# Reading a nanobody interface with a DUF4087 protein

The starting design is a 119-residue nanobody that sits against a DUF4087 domain-containing protein from Alphaproteobacteria, using all three CDRs and part of its framework. Every structure here is computed rather than measured, as is every verdict on whether a mutation helps, harms or makes no difference.

Target: MKGALLAMAVGLLAATSAGAAENRCGWYVNPTPGNWYLTDRDGDWWMRSQGGMEAEGFDNAPAFDEKQYVKLQPNGYGYGCACLSVDTDAANGNITRIYSGKILPLSRCRNDKALKKPE

Starting nanobody: EVQLVESGGGVVQPGGSLRLSCAASGSISSFLLLAWYRQAPGKQRELVALILSSGRTKSADSVKGRFTISRVNAKDTVYLQMNSLRPEDTALYYCYMLRWGGDDLRAYWGQGTLVTVSS

Structure prediction before any mutation:
Amino acid sequence: MKGALLAMAVGLLAATSAGAAENRCGWYVNPTPGNWYLTDRDGDWWMRSQGGMEAEGFDNAPAFDEKQYVKLQPNGYGYGCACLSVDTDAANGNITRIYSGKILPLSRCRNDKALKKPE
Amino acid sequence: EVQLVESGGGVVQPGGSLRLSCAASGSISSFLLLAWYRQAPGKQRELVALILSSGRTKSADSVKGRFTISRVNAKDTVYLQMNSLRPEDTALYYCYMLRWGGDDLRAYWGQGTLVTVSS
């Protein structure tokens, strides 16, 4: 059967987008020491875990802006809204490399209906 | 205002199993992240396992293959099945929920349940 040849040239070209940096915007969360992730319209993207995975270039991740930051605990740790330029591993839900990022006003994420919220 | 109550901790021998339960006093339907953390004496609290609203789970490398997080939405309950327990798993285990409360995420911690693995 000839079916195996039909998709090779075209279907594999879609995978080349994995080599280009992605711009991902959403909730940028540091809930506890050493654990960082981004949750955006497409899913959840782990950036660093304590004693485990750390994205290349994690030092390029933006520092929280005090005015655009919500504390989850009295002693720190919290979240904001950010856009990050990254590489991802979608199969595992990981950010593999961080090129840059910027903190956004919290309203950008609060008003973004594509970000999952209950009713 | 949501309370999380853990149960199921206790003393077990190495190689044993325990199942931890975390009952929420309110709905967990608006959660972004449900998790188990643990804290051994003299150490920082660390992530053990989590489940995201998407259903994706992640586990710390130290427990991967031995611990499984799950949830039962109808019961507003999160579980941690712990198999092949080791002495280094001895810790106070906390249930954690990050959920929407209006326009903001809120973090909720249980008071913890003690797991001791010793002969």

Numbering runs sequentially along each chain, not by an antibody scheme. CDR1 and CDR2 cover the target's strand residues Tyr37, Thr39, Asp44 and Trp46, with CDR2 extending to Asn92, Gly93 and Asn94. CDR3 meets target Trp27, Leu72, Tyr79, Arg110 and the C-terminal tail around Lys117. The nanobody's own Tyr37 and Trp109, both in the framework, rest against target Thr32.

## CDR1 and CDR3, from the strands to the tail

With L32P, predicted binding is reduced. Leu32 of CDR1 lies against target Thr39, whereas the proline variant cannot be placed reliably, so its contacts are unknown. Proline shortens the side chain and constrains the backbone, either of which could unsettle the loop. The starting design remains the template.

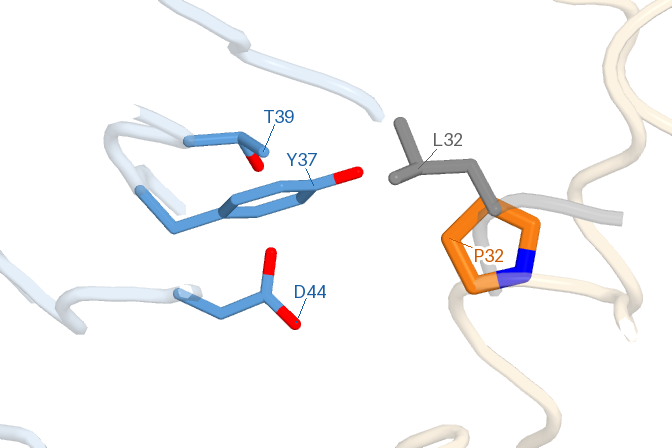
L32P near target Tyr37, Thr39 and Asp44, with the old side chain in gray, the new one in orange and target residues in blue. In every panel, a dashed line is a polar contact in that particular model; the text counts only contacts that most of the models share.

With W100Q, the modelled interface improves greatly. The CDR3 tryptophan leans on target Trp27, Lys117 and Pro118. Glutamine instead runs alongside target Lys116 and Lys117 and hydrogen-bonds to the backbone of Leu115 and Lys117. An exposed loop backbone offers polar partners, which probably suit a flexible amide better than a bulky indole. Elsewhere, nanobody Leu32 reaches target Lys117, and nanobody Ser53 gains hydrogen bonds to target Asp44 and Lys117. This variant becomes the template.

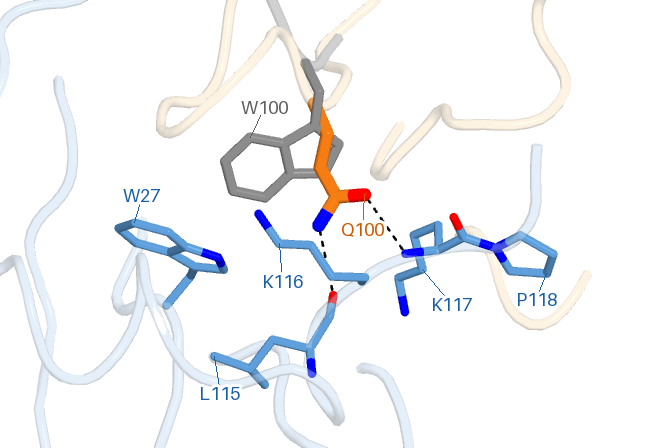
W100Q beside target Trp27 and the stretch from Leu115 to Pro118.

D104F sharply reduces predicted binding. Asp104 in CDR3 forms a salt bridge with target Arg110 and lies against target Tyr79, to which it also hydrogen-bonds. No dependable pose emerges for the variant, but a phenyl ring can supply neither polar interaction, a plausible cause of the loss.

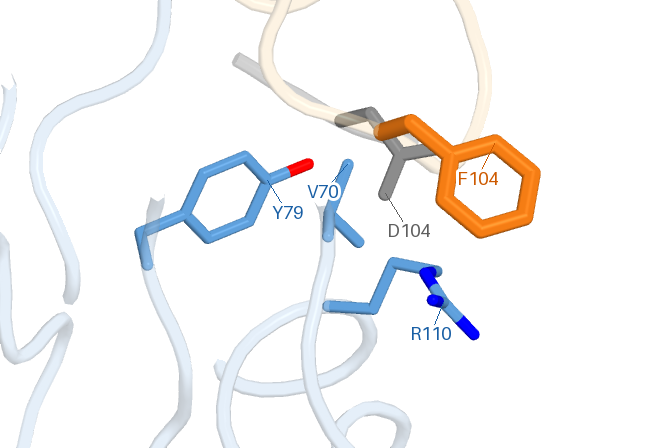
D104F with target Val70, Tyr79 and Arg110.

## Around target Trp46, Asp44 and the tail lysines

Predicted binding is improved by K58R. Both side chains at this CDR2 position lie against target Trp46 and hydrogen-bond to Asn94, although arginine gives up lysine's bond to the backbone of target Asn92. Nearby, nanobody Leu52 picks up target Tyr37, and nanobody Ser54 bonds to target Asp44. The flat guanidinium may fit the indole better and help seat CDR2. The template now carries W100Q+K58R.

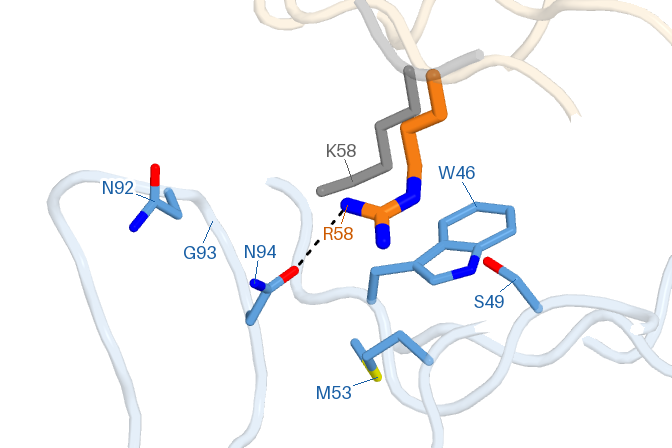
K58R among target Trp46, Asn92, Gly93 and Asn94.

The modelled interface deteriorates markedly with S30D. Ser30 of CDR1 only grazes target Lys117 and Pro118, and aspartate stays at the edge of Lys117 without forming a salt bridge. Nanobody Ser29 loses its hydrogen bond to the backbone of target Glu119, and CDR2 loses contacts with target Tyr37 and Asp44. Repulsion from the acidic Glu119 may be responsible.

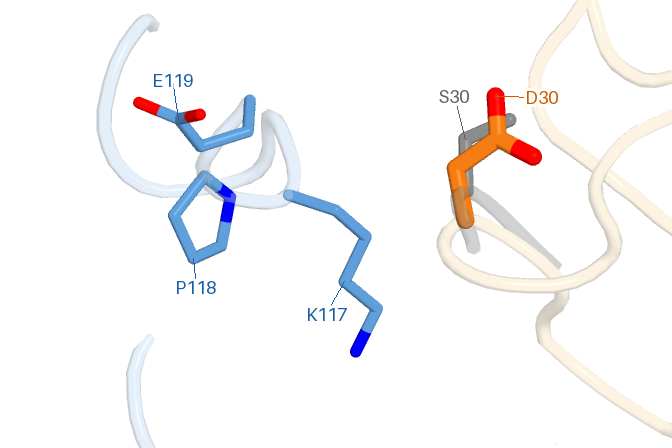
S30D next to target Lys117, Pro118 and Glu119.

G102V lowers predicted binding. Gly102 of CDR3 just brushes target Lys116, and the valine variant actually gains a backbone hydrogen bond to it. However, nanobody Asp103 no longer rests against target Arg110, nor nanobody Leu52 against target Tyr37. Glycine may permit a loop shape that valine strains.

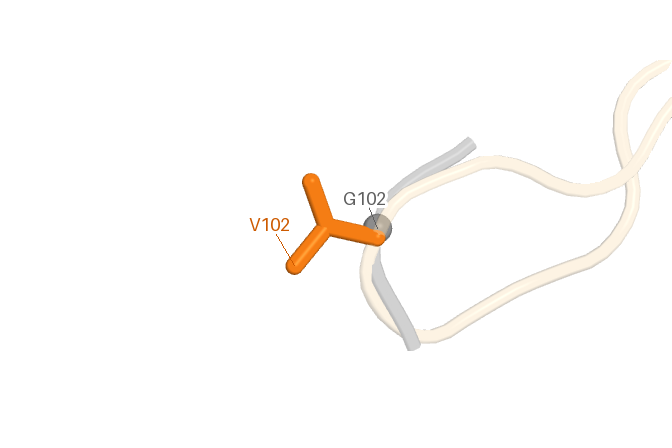
G102V, with no target residue near enough to be drawn.

After S53I, predicted binding is much reduced. Ser53 of CDR2 hydrogen-bonds to target Asp44 through both backbone and side chain, and also to target Lys117, linking strand and tail. Isoleucine has no hydroxyl and makes only glancing contact with Asp44. The disturbance seems to spread: nanobody Leu52 leaves target Tyr37 and Trp46, and nanobody Ser29 leaves target Glu119.

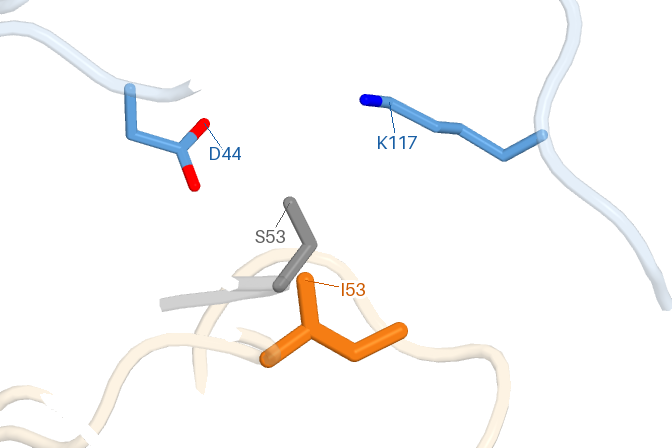
S53I with target Asp44 and Lys117.

R58W causes a large deterioration of the modelled interface. Arginine's contacts with target Trp46 and Asn94 disappear, and tryptophan merely skims target Asn35 and Gln50. The whole nanobody shifts, gaining framework contacts with target Thr32 and Gln73 while CDR1 trades target Tyr37, Lys117 and Glu119 for Thr39. The rigid ring apparently cannot follow arginine's path.

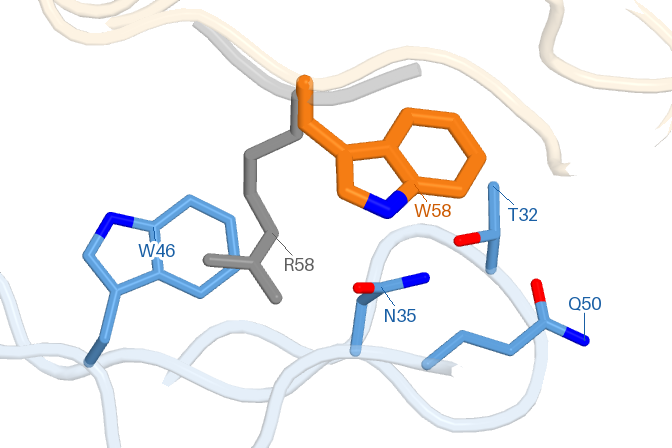
R58W with target Thr32, Asn35, Trp46 and Gln50, the old binder overlaid on the new pose.

With R58V, predicted binding falls steeply. Valine keeps neither of arginine's partners and sits at the fringe of target Asn35, Ser49 and Gln50. Nanobody Leu33 also loses target Trp46, and nanobody Leu52 loses target Asp44, which new contacts elsewhere do not offset. Since a small side chain fails as well as a large one, reach and hydrogen bonding probably matter more than bulk.

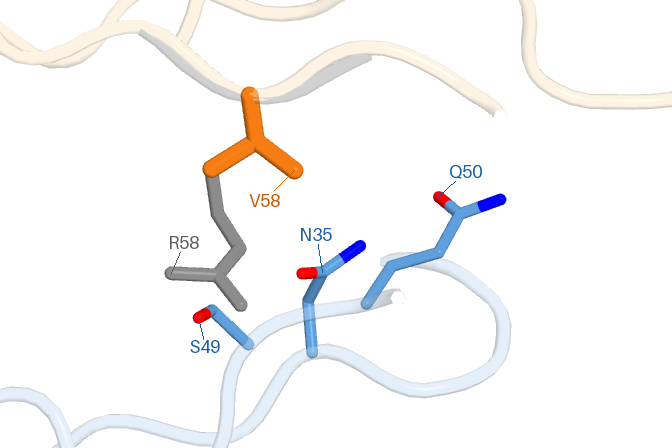
R58V near target Asn35, Ser49 and Gln50, the old binder superposed on the new pose.

L50F leaves predicted binding reduced. Leucine and phenylalanine at this CDR2 position both contact target Trp46, but in the variant nanobody Arg58 comes off that ring and bonds to the backbone of target Asn92. The larger side chain may crowd its neighbour away from a shared partner.

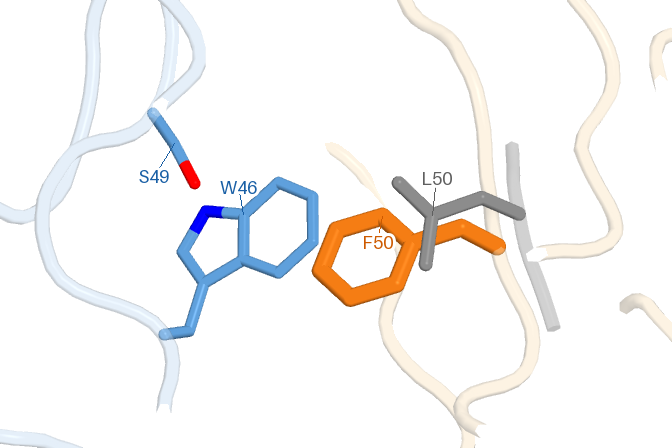
L50F beside target Trp46 and Ser49.

Under R58H, the modelled interface deteriorates severely. Histidine settles against target Gln50 in place of Trp46 and Asn94. Nanobody Leu33 loses target Trp46, and framework Tyr37 loses its hydrogen bond to target Thr32. Short and mostly uncharged, histidine reinforces the inference that this site favors a long cationic side chain.

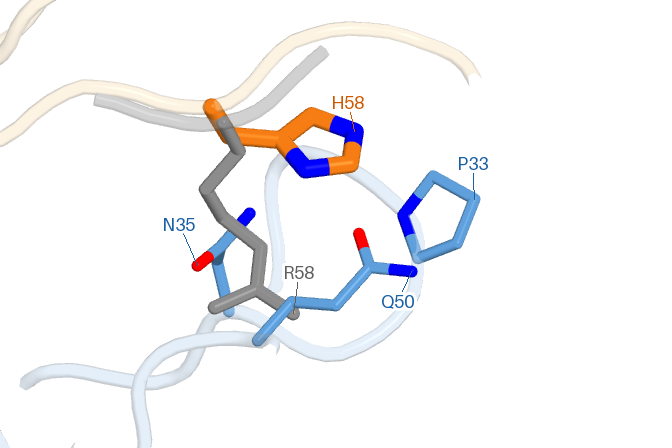
R58H with target Pro33, Asn35 and Gln50, the old binder laid over the new pose.

## Side chains facing target Tyr79 and Asp44

Predicted binding is greatly reduced by L105I. Both isomers at this CDR3 position contact target Trp27 and Tyr79 and make a backbone hydrogen bond to Tyr79. Nanobody Gln100 loses its contact with target Lys116, while nanobody Asp103 gains a backbone bond to target Arg110. These modest changes do not explain so large an effect.

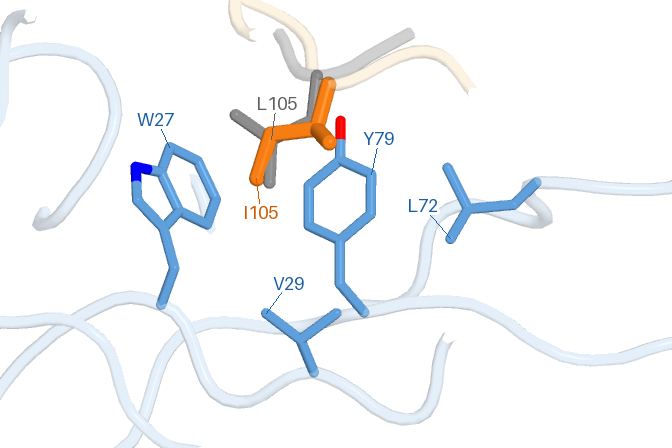
L105I among target Trp27, Val29, Leu72 and Tyr79.

S53T reduces predicted binding. Threonine retains a hydroxyl, yet serine's bonds to target Asp44 and Lys117 vanish and no stable contact replaces them. Its CDR2 neighbours Leu52 and Ser54 also lose contacts, although the framework gains some. As with isoleucine, branching at the beta carbon seems hard to accommodate here.

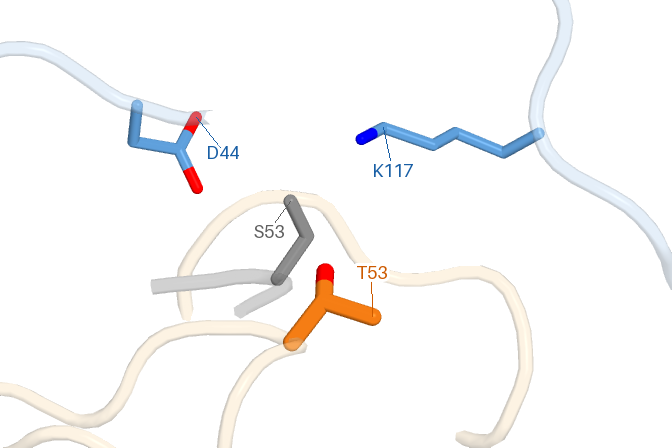
S53T next to target Asp44 and Lys117.

With L32I, the modelled interface deteriorates substantially. Isoleucine keeps leucine's contact with target Lys117, and the losses appear in CDR2: Ser53 and Ser54 lose hydrogen bonds to target Asp44, and Leu52 leaves target Tyr37. Leucine's shape may help CDR1 support the adjacent loop, which would also be compatible with the proline result.

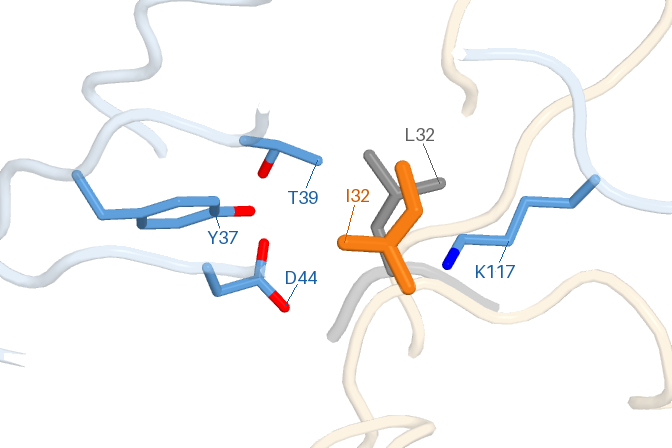
L32I with target Tyr37, Thr39, Asp44 and Lys117.

## CDR3 around target Leu72 and Arg110

A107M brings a large drop in predicted binding. Ala107 of CDR3 sits against target Leu72, and methionine keeps that contact while extending to Gln73. Across the interface, though, CDR1 loses its bond to target Glu119, and CDR2 loses contacts with target Tyr37 and Asp44. The extra bulk may act as a wedge.

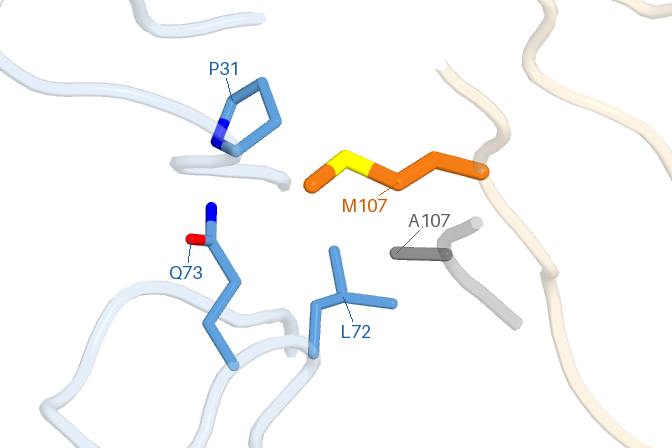
A107M near target Pro31, Leu72 and Gln73.

Predicted binding is reduced with D104Y. Tyrosine lies against target Val70 and Arg110, and nanobody Asp103 gains a backbone bond to that arginine. Aspartate's salt bridge to target Arg110 and hydrogen bond to Tyr79 are gone, however. Both aromatic replacements suggest that added surface does not repay the lost carboxylate.

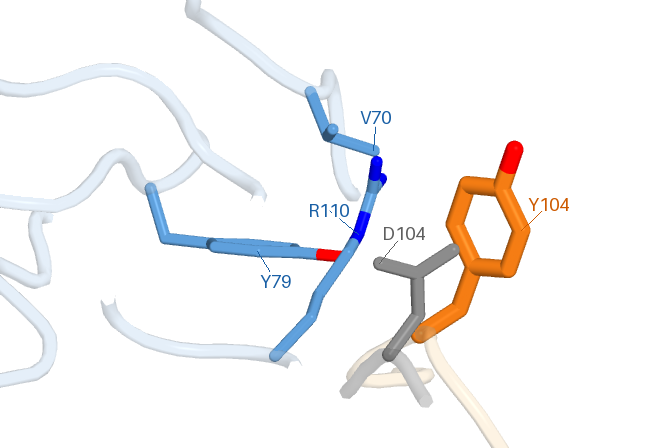
D104Y beside target Val70, Tyr79 and Arg110.

The modelled interface deteriorates with Y96F. Nanobody Tyr96 makes only marginal contact with target Pro31, Leu72 and Gln73. Phenylalanine settles onto Pro31, but nanobody Ser54 loses its bonds to target Asp44, and nanobody Leu52 parts from target Tyr37. The contacts do not show how removing the hydroxyl affects CDR2.

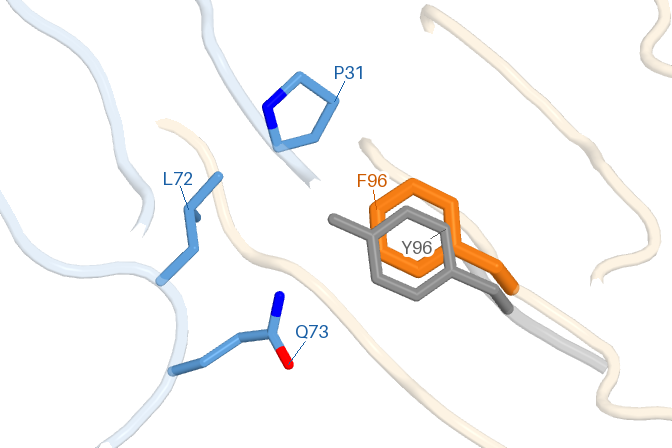
Y96F with target Pro31, Leu72 and Gln73.

## The whole interface

The best design is W100Q+K58R, with a confidently modelled interface and predicted binding greatly improved over the start.

Its sequence: EVQLVESGGGVVQPGGSLRLSCAASGSISSFLLLAWYRQAPGKQRELVALILSSGRTRSADSVKGRFTISRVNAKDTVYLQMNSLRPEDTALYYCYMLRQGGDDLRAYWGQGTLVTVSS

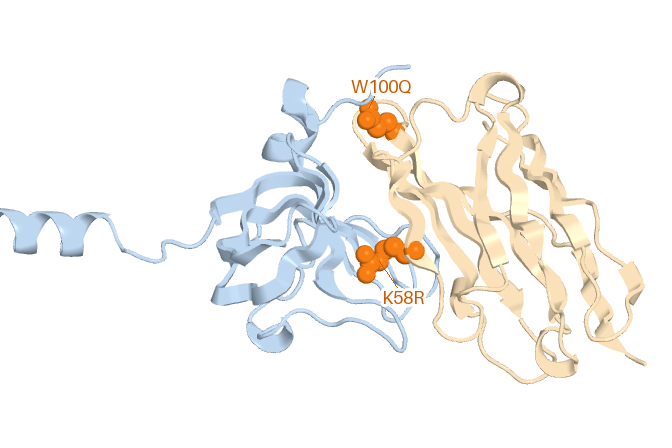
The final complex, with the target in pale blue, the nanobody in pale orange and the W100Q and K58R side chains as orange spheres.

On the target's strands, the predictions favor nanobody leucines at 33, 50 and 52 around target Trp46, joined by a long cationic residue at 58, preferably arginine, that reaches target Asn94. Target Asp44 is served by small hydrogen-bonding side chains, the nanobody's Ser53 and Ser54.

Along the tail, the predictions favor glutamine over tryptophan at nanobody position 100, where it bonds to the target backbone. Complementary charges surround it: nanobody Arg99, Asp103 and Asp104 pair with target Glu119, Lys116 and Arg110, respectively. Nanobody Leu105 covers target Trp27 and Tyr79, while nanobody Leu98 and the small Ala107 meet target Leu72.

On the nanobody, the predictions disfavor beta-branched residues at 32, 53, 58, 102 and 105, proline at 32, aspartate at 30, rings at 58 or 104, added bulk at 50 or 107, and removal of the Tyr96 hydroxyl. Even a mutation that keeps or adds a local contact can cost others farther away, most often those of CDR2 with target Tyr37 and Asp44.